User: The target is the lipoyl-binding domain of the dihydrolipoyllysine-residue acetyltransferase component of bovine pyruvate dehydrogenase complex.

Target sequence: HMQVLLPALSPTMTMGTVQRWEKKVGEKLNEGDLLAEIETDKATIGFEVQEEGYLAKILIPEGTRDVPLGTPLCIIV

Starting nanobody, numbered sequentially: DVQLVESGGGLVQPGGSLRLSCAASGFTFSDYLMGWFRQAPGKEREFIGAISPDGSIKWYAYSEKGRFTISRDNSKNTLYLQMNSLRPEDTAVYYCAAIKLSDGSYGGYDYWGQGTLVTVSS

Structure prediction before any mutation:
């Protein structure tokens, strides 16, 4: 399994907001699927899986503000 | 010691395509998340996208969705950015950057390249 960590999404970013999850826990993931949207003060950033798998757990619920970089967002299997 | 060297920039017409490369040395490339940023004259450096160490997760700024594709080849220690449908607004110096992610907080990217200039001229 793999944890997806919130990376630095700007040179100065220290926190982001998990705006929306596009997949539900237990859902199969296919290459290219959008998992979630992260809001920053400058942009909306999405992230996508590049391999098949399953969304095993959401660690940071949608709507959570001020999530520090490096925080595990979800677990994929 | 550590080097990130971008290449592939140049002059291109609107609607054109370019493929940028970032050659890495001096660290274990496959342990690092890699990112692309750009900086237009008089503007702040902005995030384009990032790719996880094993390539399994990609992050994209929505403004560039569908036009730019980030990829990596860990056997060649090289990061790529494929840019399609280029516009004059894409004119900027493009930088690659590397960060070793772990649990917990940390500052921004650990290493930066010197940049490669992309000019999109109508």
């Amino acid at each position: 399994h793999m944890q997806v960590l919130l990376p630095a999404l700007s040179p100065t970013m220290t926190m982001g907001t998990v705006q929306r999850w596009e997949k539900k826990v237990g859902e199969k993931l296919n290459e290219g699927d959008l998992l979630a949207e992260i809001e920053t003060d400058k942009a909306t950033i999405g992230f996508e899986v590049q391999e098949e798998g399953y969304l095993a757990k959401i660690l940071i619920p949608e709507g959570t503000r001020d999530v520090p970089l490096g925080t595990p967002l979800c677990i994929i299997v | 010691d550590v080097q990130l060297v971008e290449s592939g920039g140049g002059l291109v017409q609107p609607g054109g395509s370019l493929r940028l490369s970032c050659a890495a040395s001096g660290f274990t490339f496959s342990d690092y998340l890699m990112g692309w940023f750009r900086q237009a004259p008089g503007k702040e450096r902005e995030f384009i996208g990032a790719i996880s160490p094993d390539g399994s997760i990609k992050w994209y700024a929505y403004s560039e969705k569908g036009r730019f594709t980030i990829s990596r080849d860990n056997s060649k220690n090289t990061l790529y950015l494929q840019m399609n449908s280029l516009r004059p607004e894409d004119t900027a110096v493009y930088y690659c950057a590397a960060i070793k992610l772990s649990d917990g907080s940390y500052g921004g990217y650990d290493y930066w390249g010197q940049g490669t200039l992309v000019t999109v001229s109508s």

Advisor: All structures and binding outcomes here are computed, and none is measured.

User: What does S56T+W59L+S102I do to the nanobody?

Advisor: In CDR2, S56 forms a backbone hydrogen bond with target Q50, and W59 covers target V4, L6, P7, L9, I45, F47 and L73. CDR3's S102 has no stable partner. Predicted binding is far weaker, with no reliable pose, so the starting design stays. Leucine may underfill that hydrophobic patch, though no mutation is isolated.

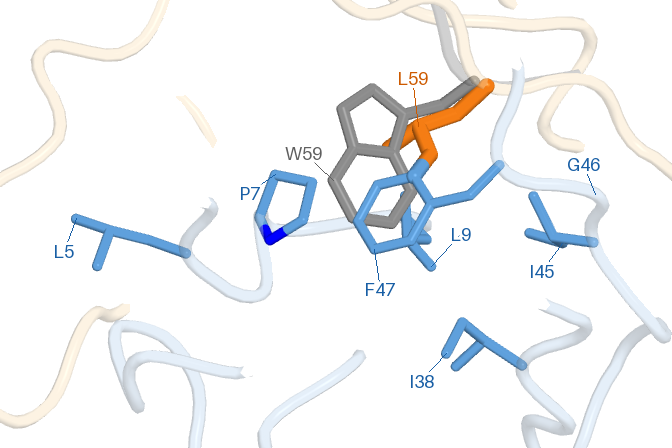
W59L is shown with the old side chain gray, the new one orange and target residues, including P7, L9 and F47, blue. Only one of the repeated predictions is pictured each time, with dashes for its possible hydrogen bonds; a bond that most other predictions lack is treated as absent in the text.

User: What about S102T+Y106P+G107P in CDR3?

Advisor: Y106 rests against target L69 and G70, G107 grazes L69, and S102 is unengaged. This variant is predicted to improve binding slightly and becomes the current lead. The new residues make only faint contacts, but binder D103 now meets target P72, perhaps because the prolines reshape the loop.

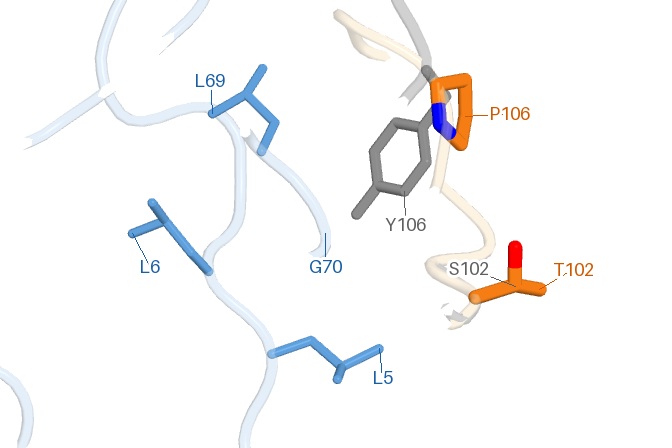
Y106P and S102T appear with target L5, L6, L69 and G70.

User: And Y109L?

Advisor: CDR3's Y109 lies against target A8 and hydrogen-bonds to its backbone. The mutation is predicted to be neutral and is not kept. Leucine loses that bond but reaches target P11, while binder I99 picks up A8, which may compensate.

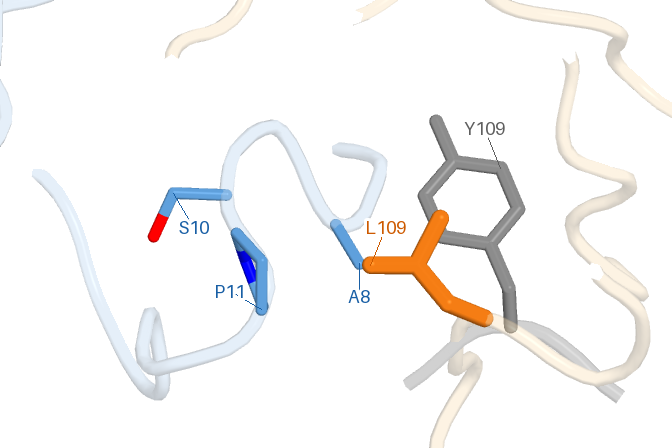
Y109L appears with target A8, S10 and P11.

User: How does S105H fare?

Advisor: S105 in CDR3 brushes target L69 and G70. Predicted affinity is essentially unchanged, so serine stays. Histidine sits more firmly against L69, but binder D103 leaves target P72, a possibly even trade.

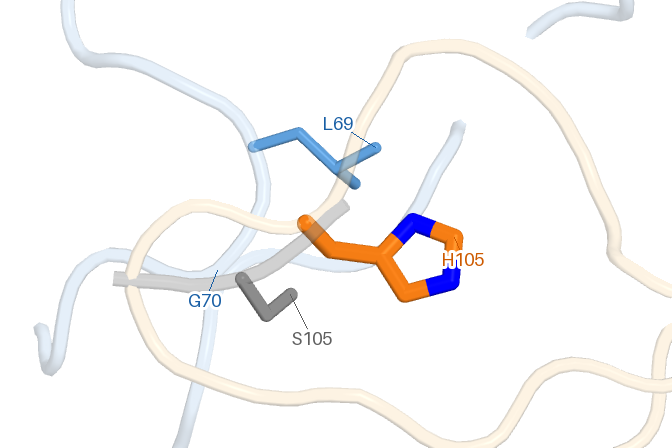
S105H is shown beside target L69 and G70.

User: What happens with G55Y+W59K in CDR2?

Advisor: G55 skims target Q50, and W59 covers the hydrophobic patch. The pair is predicted to be severely damaging and is dropped. No dependable pose emerges, plausibly because charged lysine suits that nonpolar surface poorly, although G55Y could contribute.

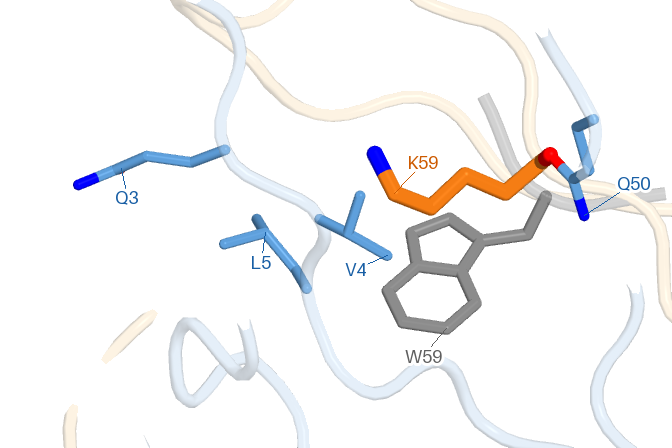
W59K appears with target Q3, V4, L5 and Q50, the old binder overlaid on the new pose.

User: And D54M?

Advisor: CDR2's D54 lightly touches target M2. Predicted affinity increases slightly, making this the current lead. Methionine finds no lasting partner, and binder K65 loses its salt bridge to target E48, so the contacts do not explain the gain.

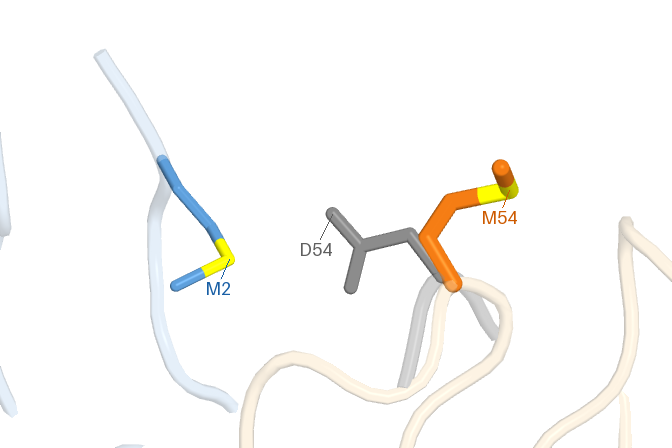
D54M is shown with target M2.

User: What does D103S do?

Advisor: D103 in CDR3 leans on target P72. The mutation is predicted to be neutral, and the current lead stands. The smaller, uncharged serine makes glancing contacts with target Q3, L5, G70 and P72, suggesting that the carboxylate is dispensable.

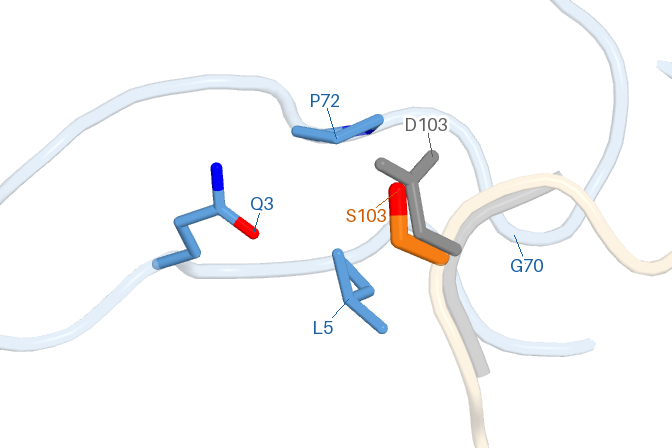
D103S appears with target Q3, L5, G70 and P72.

User: And D103S+P107S?

Advisor: D103 meets target P72, while P107, also in CDR3, grazes target L69. Predicted binding is slightly stronger, and both mutations carry forward. S103 makes the same light contacts, and S107 brushes target A8 and L69. Since D103S alone is neutral, the gain probably comes from P107S or the combination.

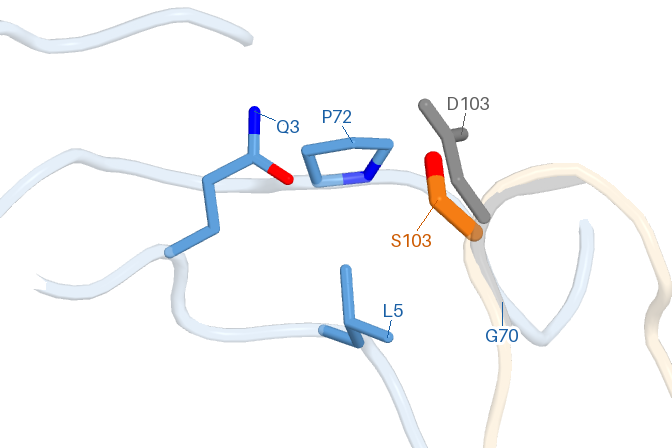
D103S is shown in this variant with target Q3, L5, G70 and P72.

User: What about L33V in CDR1?

Advisor: L33 sits against target P7. Valine is predicted to impair binding and is rejected. It hardly reaches P7, and binder I57 and W59 lose some hydrophobic contacts, so leucine's extra length may help seat the interface.

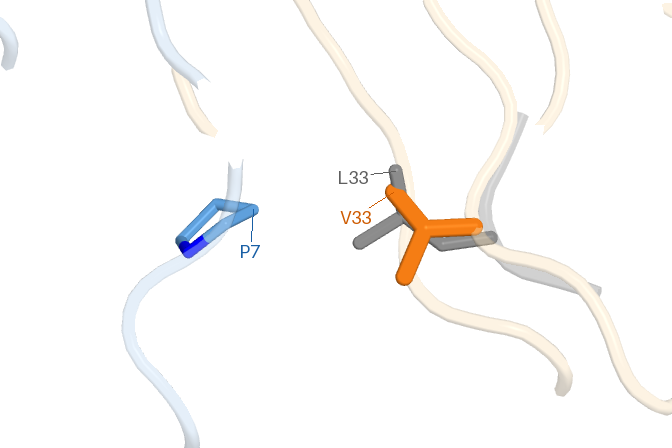
L33V appears beside target P7.

User: How does the reversion T102S fare?

Advisor: T102 in CDR3 skims target L5 and G70. Serine is predicted to be tolerated without benefit, so threonine remains. S102 has no persistent contact, suggesting that the methyl group adds little.

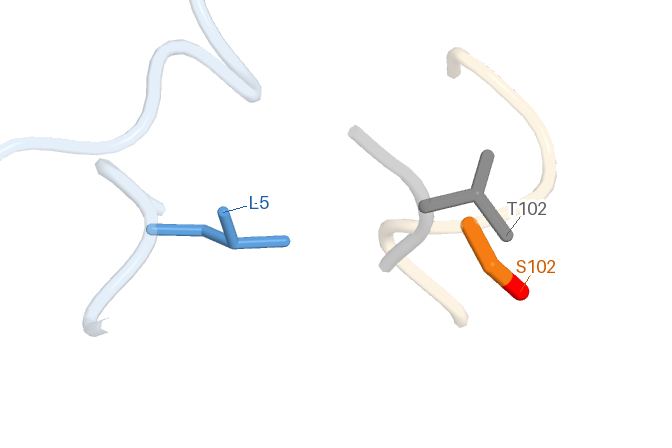
T102S is shown with target L5.

User: What happens with G55Y+L101S+P106M?

Advisor: G55 grazes target Q50. In CDR3, L101 nestles against target L5, P7 and G70, and P106 brushes L69. Predicted affinity decreases, and the variant is set aside. Y55 still only grazes Q50, S101 disengages, and M106 covers target L5, L6, P7 and G70. Losing leucine's hydrophobic contacts may outweigh what methionine adds, but the effects are not separated.

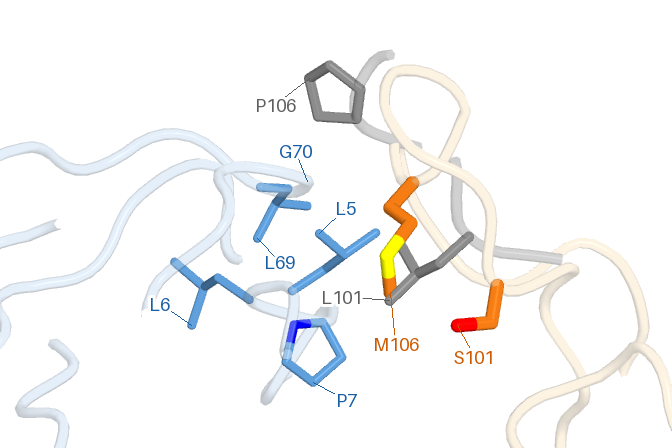
P106M and L101S appear with target L5, L6, P7, L69 and G70.

User: And I57V?

Advisor: CDR2's I57 contacts target M2, V4, F47 and V49. Predicted binding is about the same, so isoleucine stays. Valine retains V4 and F47, which apparently suffices for a branched hydrophobic residue here.

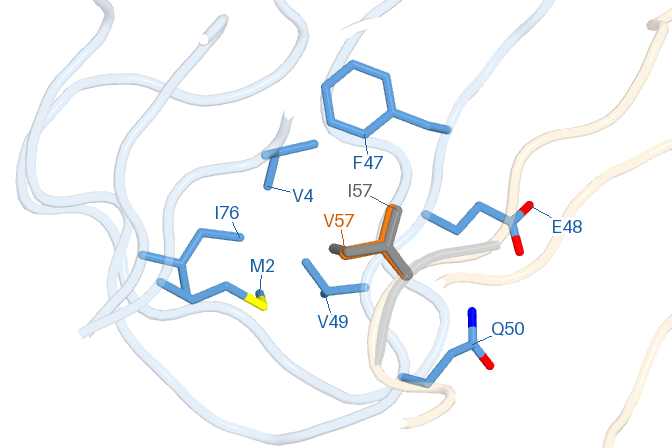
I57V is shown with target residues including M2, V4, F47 and V49.

User: What about I57N+W59M?

Advisor: Both CDR2 residues lie on the hydrophobic patch, sharing target V4 and F47. The variant is predicted to be strongly deleterious and is discarded. It cannot be placed with confidence. A polar residue at 57 and the loss of tryptophan's broad ring could each be responsible.

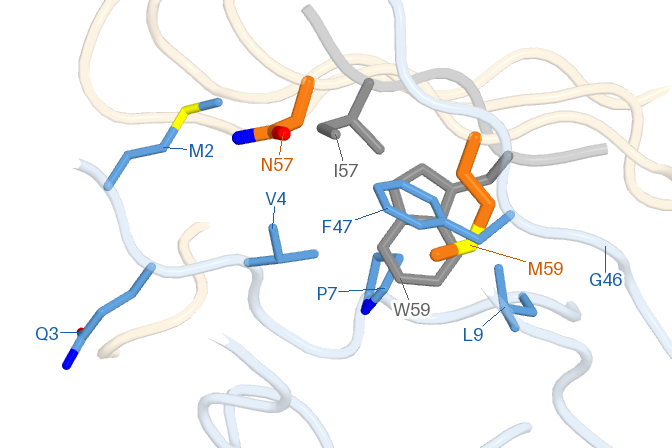
W59M and I57N appear with target residues including V4, P7, L9 and F47.

User: What does reverting with S103D do?

Advisor: S103 lightly touches target Q3, L5, G70 and P72. The reversion is predicted to be neutral and is not adopted. Aspartate settles against P72 again, reinforcing the inference that either residue serves here.

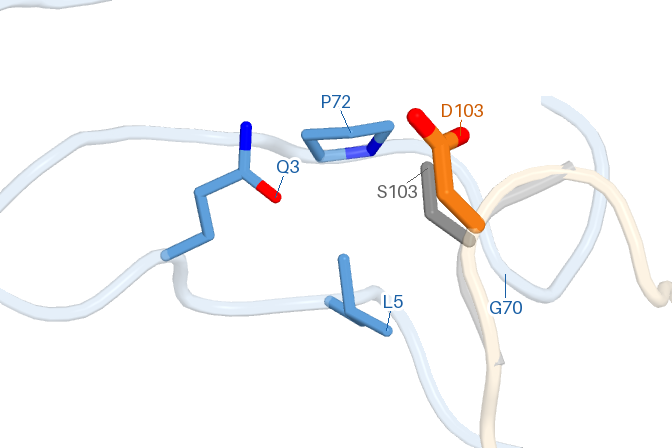
S103D is shown with target Q3, L5, G70 and P72.

User: And L101S+P106Y?

Advisor: L101 engages target L5, P7 and G70, while P106 skims L69. Predicted binding is weaker, so the current lead holds. Y106 spreads over all these residues, but S101 loses contact, and binder E44 loses its salt bridge to target K42. Both variants containing L101S fall behind, which points to the leucine without isolating it.

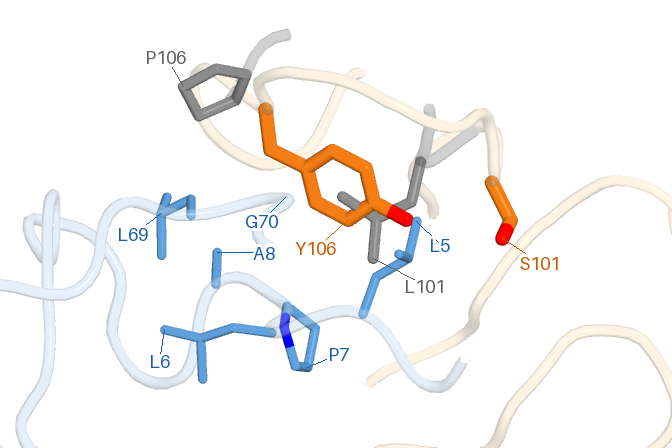
P106Y and L101S appear with target residues including L5, P7, L69 and G70.

User: How does I57Y+K58N fare in CDR2?

Advisor: I57 occupies the patch around target V4 and F47. K58 pairs its backbone with target E48 and rests against Q50. Predicted affinity decreases sharply, and neither mutation is kept. The pose is uncertain; tyrosine may be too bulky, or asparagine may disturb the backbone pairing.

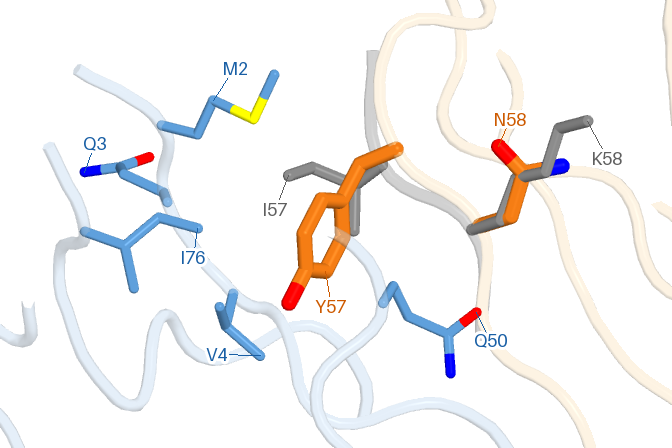
I57Y and K58N appear with target M2, V4, Q50 and I76, the old binder overlaid on the new pose.

User: What about S107Y?

Advisor: CDR3's S107 brushes target A8 and L69. Tyrosine is predicted to impair binding slightly, so serine stays. It only grazes L69, apparently adding bulk without useful contact.

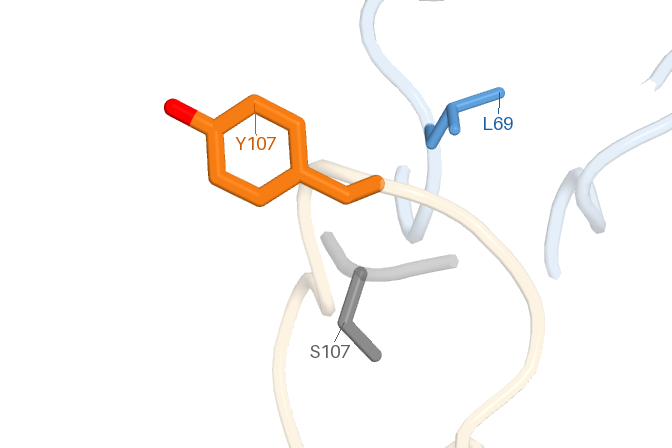
S107Y is shown beside target L69.

User: And P106R?

Advisor: P106 in CDR3 makes marginal contact with target L69. Arginine is predicted to be beneficial, and this variant becomes the current lead. R106 also just skims L69, so its contacts leave the gain unexplained.

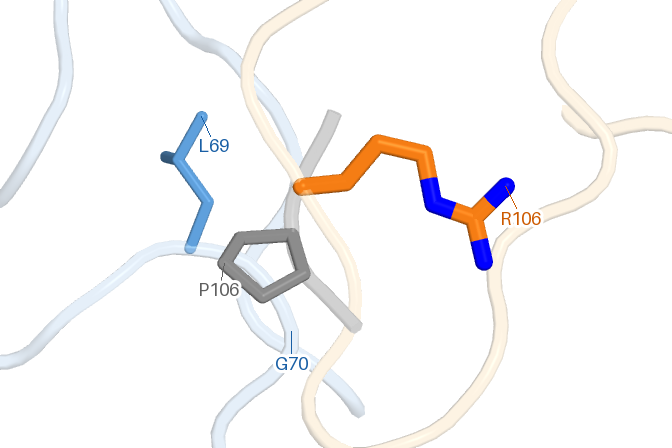
P106R appears with target L69 and G70.

User: Which design is best overall?

Advisor: The current lead, which carries D54M+S102T+D103S+Y106R+G107S relative to the start. Its predicted binding is far stronger than the starting design's, and its interface is modelled confidently.

Final sequence: DVQLVESGGGLVQPGGSLRLSCAASGFTFSDYLMGWFRQAPGKEREFIGAISPMGSIKWYAYSEKGRFTISRDNSKNTLYLQMNSLRPEDTAVYYCAAIKLTSGSRSGYDYWGQGTLVTVSS

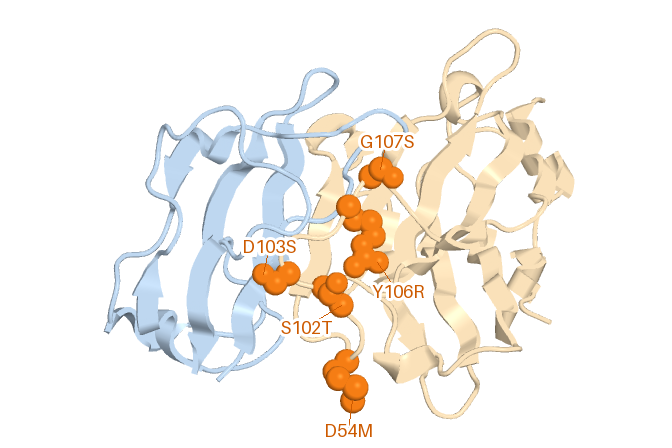
The final complex shows the target in pale blue and the binder in pale orange, with side chains that differ from the start as orange spheres.

User: What does this target want from a binder?

Advisor: The predictions favor hydrophobic coverage beside a run of backbone hydrogen bonds. Binder S56, K58, Y60 and Y62 pair with target Q50, E48, G46 and T44, respectively. Alongside them, the favored residues are tryptophan at 59 and isoleucine or valine at 57, with leucines at 33 and 101 reaching target P7. Framework F37, R45 and F47 add packing, and E44 forms a salt bridge with target K42, though these positions are untested.

The predicted gains arise at the periphery, at binder position 54 and in CDR3, where G104 ends up forming a backbone hydrogen bond with target G70. Methionine is favored at 54, arginine at 106 and a small serine at 107, while 102, 103, 105 and 109 tolerate the alternatives tried.

The predictions argue against shortening L33 or placing tyrosine at 107. They also disfavor replacing W59, making 57 polar or bulky, and putting serine at 101, although that evidence comes only from combined mutations.